The target is orotate phosphoribosyltransferase from Bacteroidota, or possibly one domain of it: MEFSSDKVQVSKSPEELFALFDNLENMKLFMPASVERFEADENTFVFGLKGMPDVRLLVDEKTVPSMMKFKAASSKLDFTLACMIEAKEGGSQVYYDFAGKFNPMIKMMVERPLKKFIEELAEATGKL

The starting binder is a nanobody of 112 residues: EVQLVESGGGLVQAGGSLRLSCVASGITDGLYAVAWYRQPPGNERDWVATITFGGTSYADSVKGRFTVSRDNAKNTLYLQMNSLEPEDTATYYCWDIFDDIWGQGTLVTVSS

Folding the sequences together gives this model.
């Protein structure tokens, strides 16, 4: 299961955006209204949708200033979420890549909510 | 090791309500996807509802009458069953999908 959000234009430079993402407390600025719980520390953040299990993500890979990649902390959840930052005249373009492996039953239930979630992240990022 | 224990089954009149619990123990990582199934007497198990980190889903036969929920602090799943009908009579099971662990079941009998 692999998909990407739409690209959004942001007036901040790639370096400015990467610095913002590198402080994981700032991720709460992007969380959609559906997110009920958010906590962060230096290398991880946790978020939870209303009434759903919490999911912990941790930093998997950084390529300064163009990519911040997270993976699920749980060995049961085989997915990654990457924030991709491209330089563009007037600032940056940003989009989110999701990649995951789930059994067919789980995939059918989570695919649309996850697509919606990353589009909401992109939209919120576009308002920076 | 993960273990699931269902409870809350019993005898109820048609039109009544019942709340089932599924208590999980031995969780070391997290409980990310759980399904409710039911087995009517003499029949095969049927899917009822599933709750995941991305949302919930219900079988058409129970939509609008049953609600699945969870208490994260207690690692407990609930199945609220309203407007019960005799065809809802079954043994109800919870299933931890990622660990592939089933509970022992709890019997629900709906009388007309």
């Amino acid at each position: 299961m692999e998909f990407s959000s739409d690209k959004v234009q942001v007036s901040k430079s790639p370096e400015e955006l990467f610095a913002l993402f590198d402080n994981l407390e700032n991720m709460k600025l992007f969380m959609p209204a559906s997110v009920e719980r958010f906590e962060a520390d230096e290398n991880t953040f946790v978020f939870g949708l209303k009434g759903m299990p919490d999911v912990r993500l941790l930093v998997d890979e950084k390529t300064v200033p163009s990519m911040m990649k997270f993976k699920a902390a749980s060995s049961k959840l085989d997915f990654t979420l990457a924030c991709m930052i491209e330089a563009k005249e007037g600032g940056s373009q940003v989009y989110y890549d999701f990649a995951g492996k789930f059994n067919p039953m789980i995939k059918m239930m989570v695919e649309r909510p996850l697509k919606k979630f990353i589009e909401e992240l992109a939209e919120a990022t576009g308002k920076l | 090791e993960v273990q699931l224990v269902e409870s809350g089954g019993g005898l109820v009149q048609a039109g009544g309500s019942l709340r089932l619990s599924c208590v999980a123990s031995g969780i070391t990582d997290g409980l990310y996807a759980v399904a409710w199934y039911r087995q009517p007497p003499g029949n095969e198990r049927d899917w009822v509802a599933t709750i995941t980190f991305g949302g919930t889903s219900y079988a058409d036969s129970v939509k609008g009458r049953f609600t699945v929920s969870r208490d994260n602090a207690k690692n407990t799943l609930y199945l609220q069953m309203n407007s019960l009908e005799p065809e809802d009579t079954a043994t109800y099971y919870c299933w931890d999908i990622f660990d592939d662990i089933w509970g022992q079941g709890t019997l629900v009998t709906v009388s007309s």

Residues are numbered sequentially along each chain, not by an antibody scheme. The site on the target includes the helical residues M105, I106, M109, V110, P113, L114 and F117, the strand residues R37, L49 and V55, and the loop residues G51 to D54, S74, K76, L77, F102 and N103. All structures here are computed, and every effect on binding is inferred from them rather than measured. Each step changes the working design, the best one so far, and is compared with it.

How do F53L and G55R alter the way the binder recognises the target? Predicted recognition worsens sharply, and the changes are dropped. In CDR2, F53 rests its ring against the target's V55, L77, F102, V110 and L114, while G55 only grazes M52 and M109. The variant cannot be placed reliably. A smaller side chain at 53 and a long, charged one at 55 could each suit this greasy surface poorly.

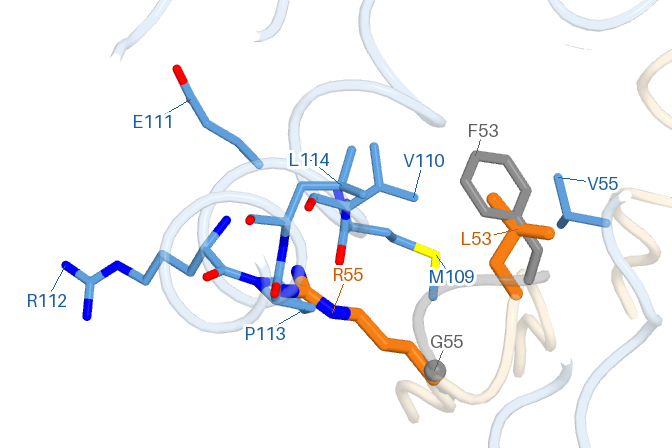
F53L and G55R are overlaid on the earlier pose near target V55, M109, V110 and L114, with old side chains gray, new ones orange and target residues blue. Here and below, any dashes link polar atoms that lie close in one sampled model; only those that persist from model to model count as bonds in the text.

How would T52V and W95F change the binder's engagement with the target? They weaken it greatly in the model. T52 in CDR2 lies against the target's M109, and W95 in CDR3 against M105. The pair removes a hydroxyl and shrinks an aromatic ring, but with no dependable complex to inspect, neither can be singled out.

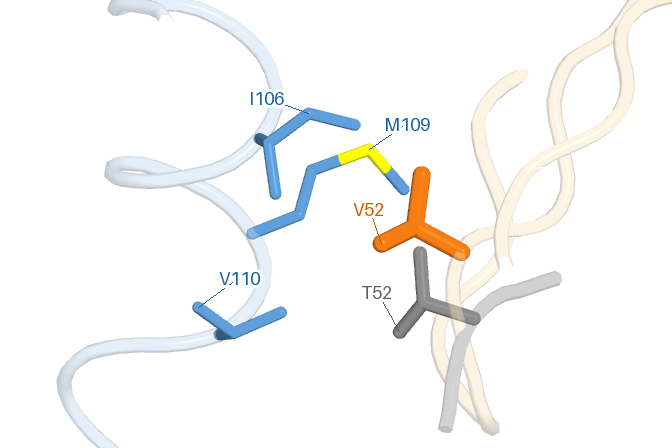
T52V is shown with target I106, M109 and V110.

Does the Y32R, D99A variant at least match the working design? No, it is predicted to fall far short. Y32 in CDR1 touches the target's S74, K76 and L77, and D99 in CDR3 forms a salt bridge with K76. The variant's placement is uncertain, but removing a negative charge and adding a positive one plausibly disfavors binding beside a lysine.

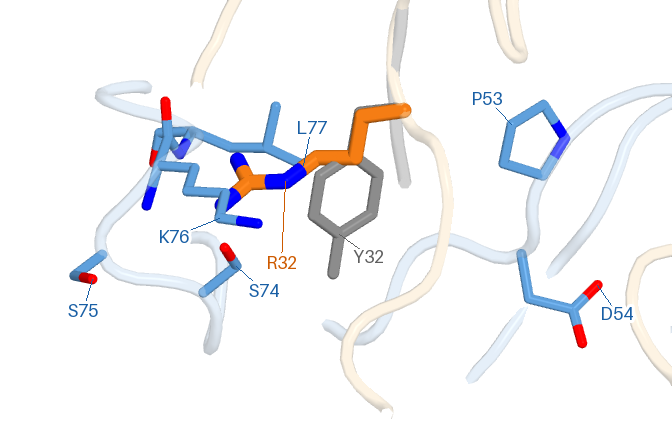
Y32R is overlaid on the earlier pose beside target S74, K76 and L77.

What do T52S, F53P and T56V do to recognition? It is predicted to become far worse. All lie in CDR2, where T52 meets the target's M109, F53 covers the hydrophobic patch around V55 and L77, and T56 hardly reaches M52 and M109. No convincing binding mode emerges. Proline removes the aromatic ring and restricts the backbone, making it a likely contributor.

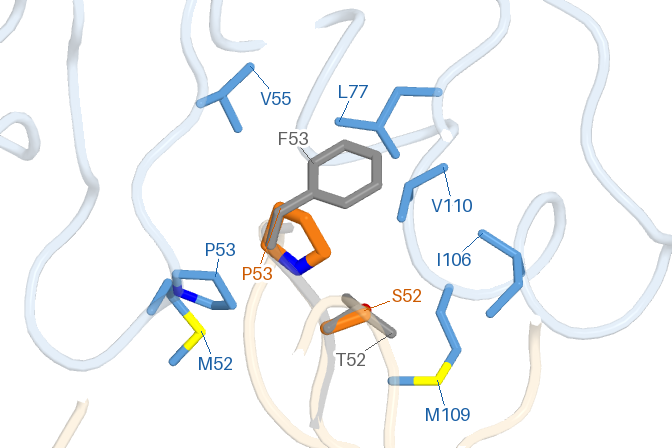
F53P and T52S are overlaid on the earlier pose near target V55, L77, M109 and V110.

How would D29E and T50S affect engagement? Modelled engagement is much weaker. D29 in CDR1 hydrogen-bonds to the target's S74 and the backbone of S75 and touches K76, while T50 in CDR2 leans on M109. One change lengthens an acid and the other removes a methyl group. The complex is too uncertain to show which matters.

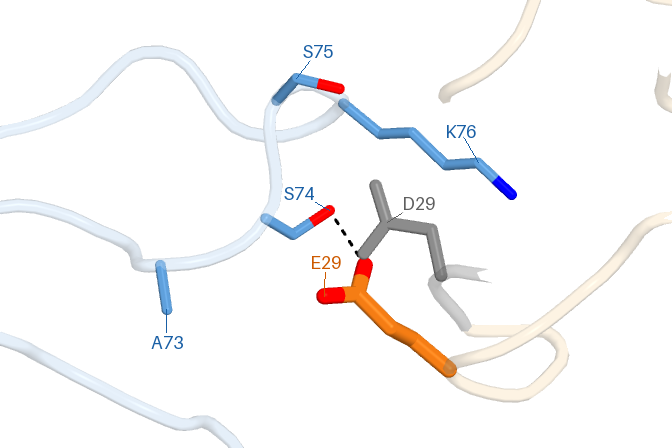
D29E is shown with target S74, S75 and K76.

Is the F53Y, S57V variant at least as good as the working design? No, the prediction puts it behind. V57 touches the target's M109 just as serine does. Y53 keeps V55, L77 and V110 and gains P53, but loses F102 and L114. Its hydroxyl may be awkward in such a nonpolar pocket, though valine's part is not tested separately.

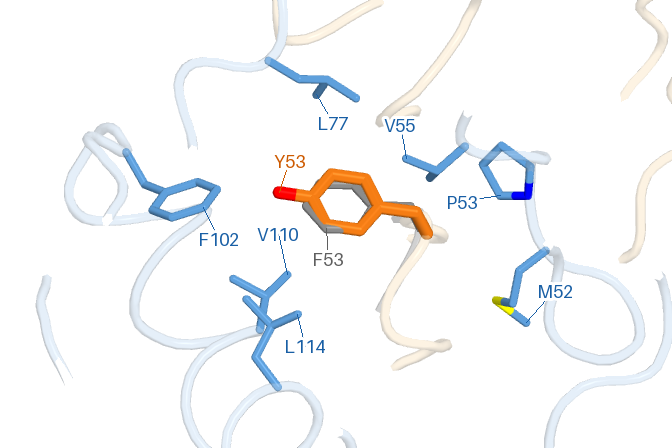
F53Y is shown among target P53, V55, L77, F102, V110 and L114.

How do G54L, G55A and S57T alter recognition? Predicted recognition improves, and this variant becomes the working design. Both CDR2 glycines only skim the target, whereas L54 reaches its L49 and L114 and A55 settles against P113. T57 eases away from M109, and the binder's F53 and R70 lose touch with V110 and M52, respectively. Covering more hydrophobic surface probably outweighs those losses.

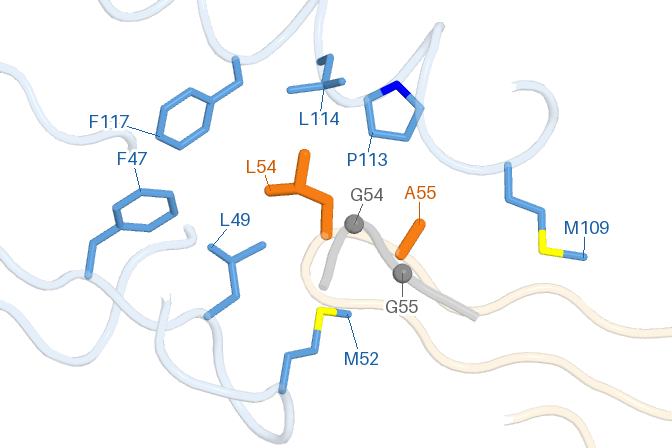
G54L and G55A are shown with target L49, P113, L114 and F117.

What would L31M, Y32S and I97L do to engagement? They are predicted to weaken it. Position 31 scarcely touches the target's P53 either way. S32 keeps L77 but gives up S74 and K76, and L97 in CDR3 keeps I106 but leaves M105. The binder's D29 and G30 also lose hydrogen bonds to S74 and K76. CDR2 trades some contacts, but a looser hold on the target's K76 loop seems the likeliest cost.

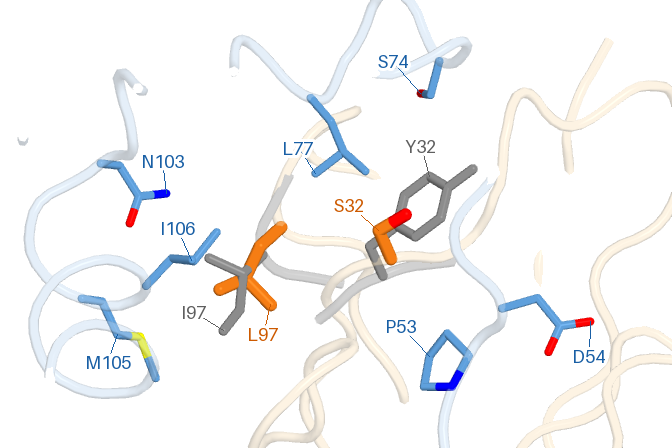
Y32S and I97L are shown with target S74, L77, M105 and I106.

Does the G30N, L54I variant reach the standard of the working design? Yes, it surpasses it in the prediction, and both changes are kept. G30's backbone hydrogen bond to the target's K76 gives way to N30 touching P53 and bonding to the backbone of D54, while the binder's D29 loses its bonds to S75. I54 retains the target's L49 and L114 and adds V110, P113 and F117. Isoleucine's branching appears to suit this helix face, although the gain belongs to the pair.

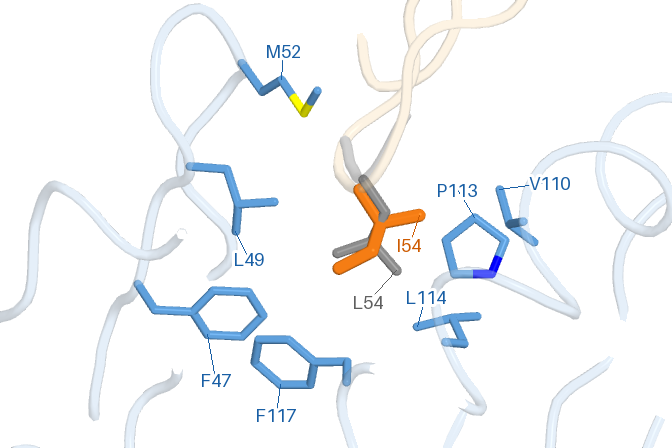
L54I is shown with target L49, V110, P113, L114 and F117.

How do A55S and I97V affect recognition? It improves in the model, and both changes carry forward. S55 stays against the target's P113 and adds a hydrogen bond to the backbone of M109. The shorter V97 holds I106 but leaves M105, and a few other contacts lapse, including that of the binder's I54 with L49. The new bond may help, but its share is not isolated.

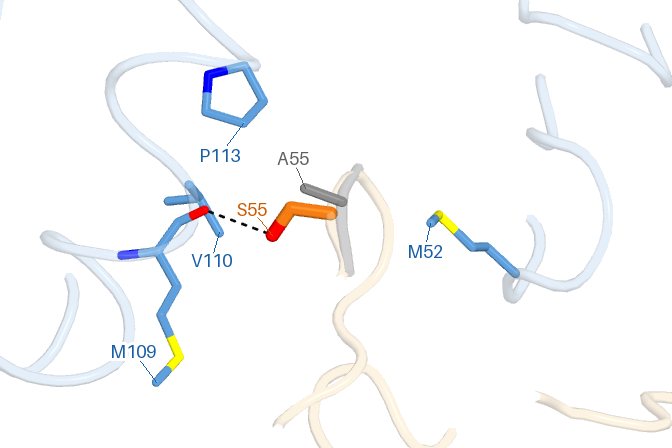
A55S is shown beside target M109, V110 and P113.

How would N30G, S55A and T57S change engagement? They leave predicted engagement about the same, so the working design stays. G30 swaps the contacts with the target's P53 and D54 for a backbone bond to K76. A55 keeps P113 without bonding to M109, and S57 still touches M109. The hydrogen bonds of N30 and S55 therefore look dispensable, at least in this combination.

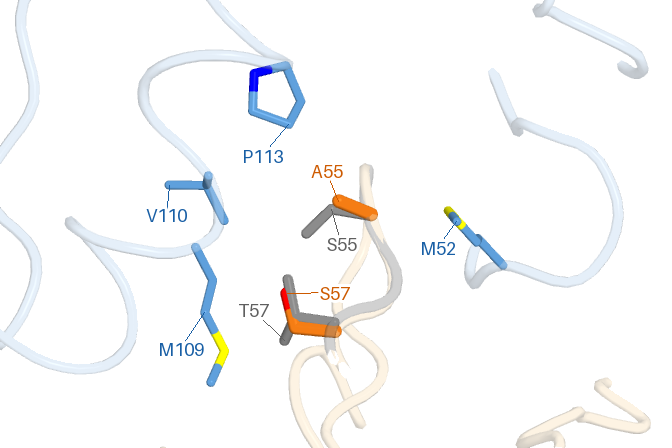
S55A and T57S are shown with target M52, M109, V110 and P113.

Does the D29L, F53L variant hold level with the working design? No, it is computed to fall far below. D29 bonds to the target's S74 and touches K76, and F53 sits against V55, L77 and F102. Leucine offers neither the hydrogen-bonding group of the first nor the flat ring of the second, and the model finds no trustworthy placement.

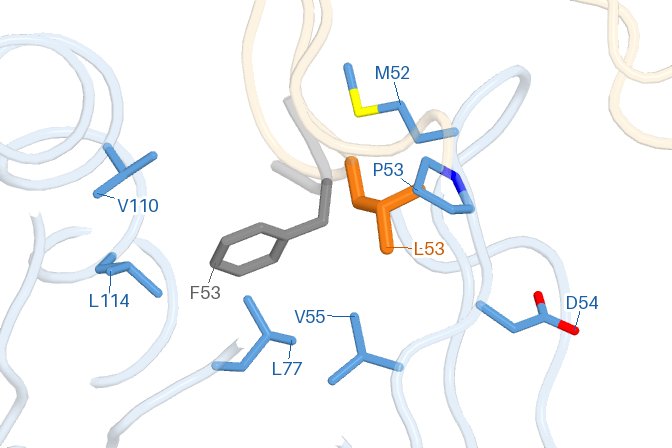
F53L is overlaid on the earlier pose near target V55, L77, V110 and L114.

What do D29Y, F53L and I54L do to recognition? Predicted recognition deteriorates greatly. Y29 bonds to the target's K76 instead of S74. L53 keeps V55 and L77 but exchanges F102 for P53, and L54 regains L49 while losing V110 and F117. The binder's N30 also loses its hold on P53 and D54. Leucines at 53 and 54 seem to fill the hydrophobic site less well.

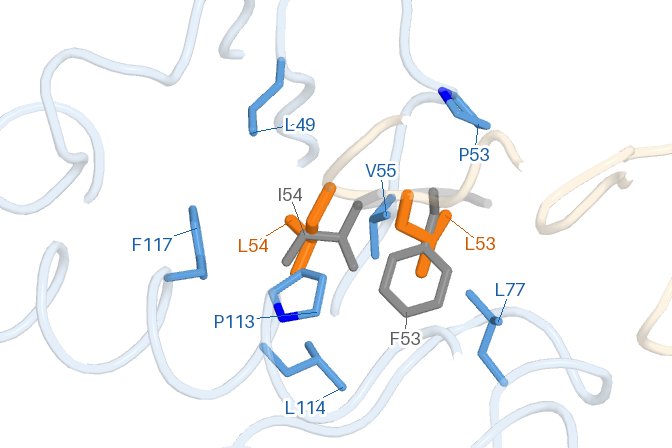
F53L and I54L are shown with target V55, L77, P113, L114 and F117.

How would N30D and F53L alter engagement? They are expected to weaken it severely. N30 bonds to the backbone of the target's D54, so aspartate would bring like charges together, and leucine again removes the ring beside F102. No reliable complex is available to check either idea. F53L always comes with other changes, but its recurrence in poor variants makes it suspect.

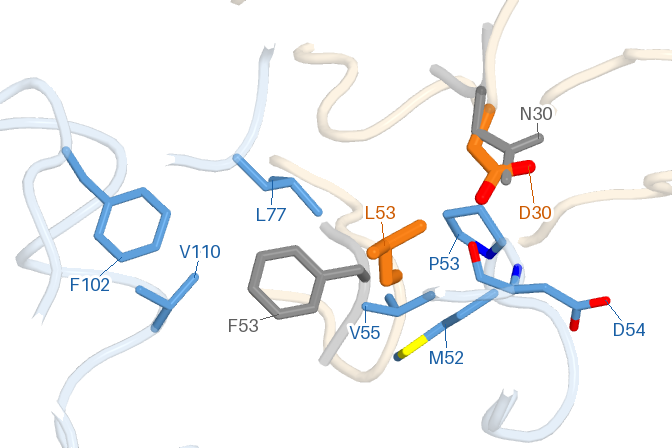
F53L and N30D are overlaid on the earlier pose near target P53, D54, V55 and F102.

Is the N30R, T57E variant a match for the working design? No, it is predicted to fall short. R30 still touches the target's P53 but loses the bond to the backbone of D54, and E57 remains against M109. Since glycine at 30 is tolerated without that bond, the cost may lie in putting large, charged groups beside nonpolar residues.

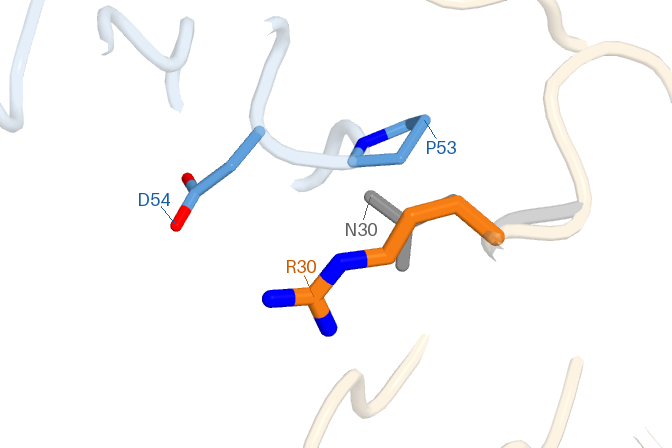
N30R is shown with target P53 and D54.

How do Y32N, I51P and S55N alter recognition? Modelled recognition is far worse. Y32 lines the target's K76 loop, I51 in CDR2 touches M52, and S55 bonds to the backbone of M109. Losing the ring, introducing a proline and enlarging residue 55 could each be disruptive, and the variant's position is too doubtful to distinguish them.

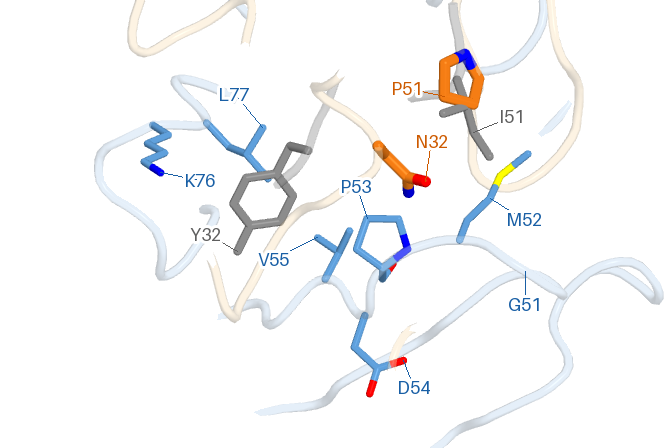
Y32N and I51P are overlaid on the earlier pose near target M52, K76 and L77.

How would F53W and S55G change engagement? They weaken it in the prediction. W53 keeps the target's V55, L77 and F102 and adds V110, but G55 gives up P113 and the bond to M109. The binder's W47 and T57 also leave M109, though V97 reaches it, and D29 leaves K76. The larger ring may shift the binder, or the missing side chain at 55 may be the cost.

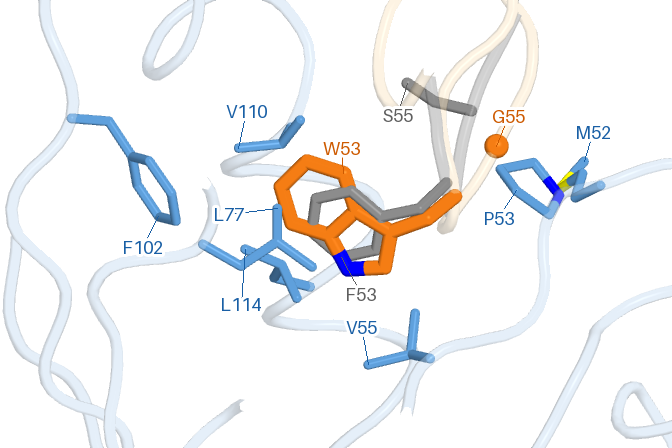
F53W and S55G are shown with target M52, V55, L77, F102 and V110.

Does the D29E, T50N variant measure up to the working design? Yes, it is predicted to roughly match it, without replacing it. E29 keeps the bond to the target's S74 but leaves K76, and N50 keeps M109 but leaves M105. Nearby gains and losses seem to balance. Glutamate at 29 can thus be tolerated, which casts suspicion on T50S in their earlier pairing, although the surrounding design differs.

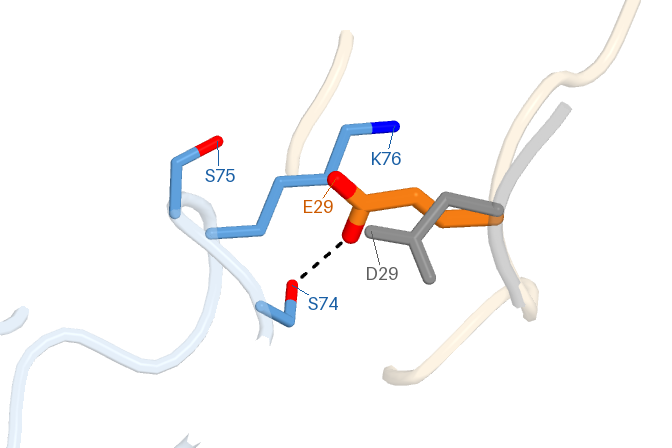
D29E is shown beside target S74, S75 and K76.

What do T50S and F53I do to recognition? It is predicted to worsen greatly. S50 loses the target's M105 and only brushes M109, while I53 keeps V55 but loses L77 and F102. The binder's T52 gains M109, but W47 and T57 withdraw from it. Both smaller side chains appear to leave hydrophobic surface uncovered.

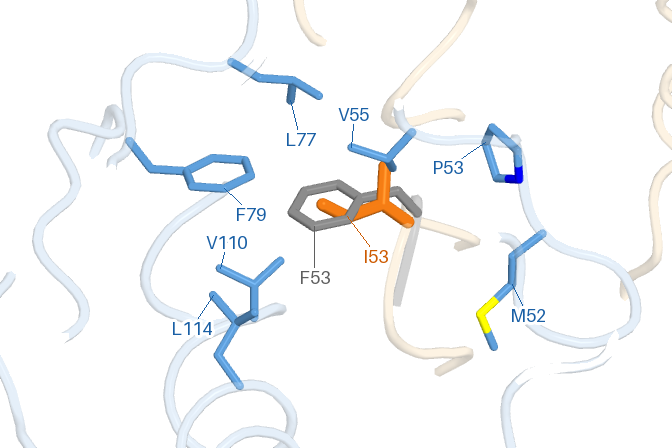
F53I is shown with target V55, L77, F79, V110 and L114.

The best design overall comes from the A55S, I97V step and differs from the start by G30N, G54I, G55S, S57T and I97V. Its interface is modelled with confidence, and it is predicted to bind far better than the starting nanobody: EVQLVESGGGLVQAGGSLRLSCVASGITDNLYAVAWYRQPPGNERDWVATITFISTTYADSVKGRFTVSRDNAKNTLYLQMNSLEPEDTATYYCWDVFDDIWGQGTLVTVSS

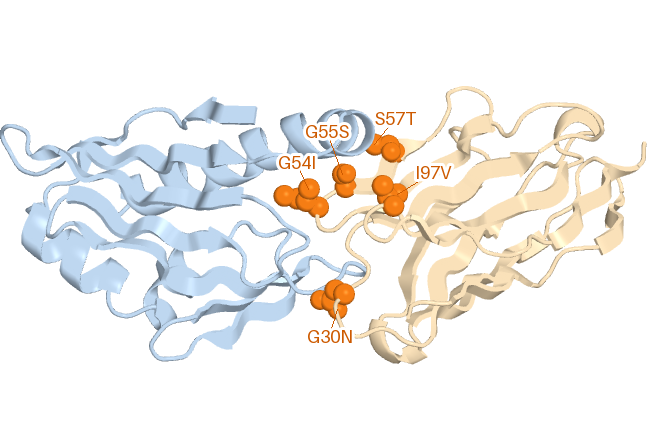
The final complex is shown with the target pale blue, the binder pale orange and the side chains that differ from the start as orange spheres.

For this target, the predictions favor a hydrophobic core supplied by CDR2. They prefer phenylalanine at binder position 53, against the target's V55, L77 and F102, and isoleucine at 54, against V110, P113, L114 and F117. Position 55 suits a small side chain, serine or alanine, beside P113. Along the target's M105, I106 and M109, the best design uses T50, T57, W95, V97 and F98, with threonine or serine acceptable at 57.

At the target's S74 and K76 loop, the predictions favor keeping the binder's Y32 ring, the D99 salt bridge and an acidic hydrogen-bonding residue at 29, with asparagine or glycine at 30. They disfavor variants that replace F53 or Y32, put proline in CDR2, shrink T50 to serine, or add charge at 30, 55 or 57. Because every change is tested alongside others, these preferences are inferences from combinations, best supported at position 53.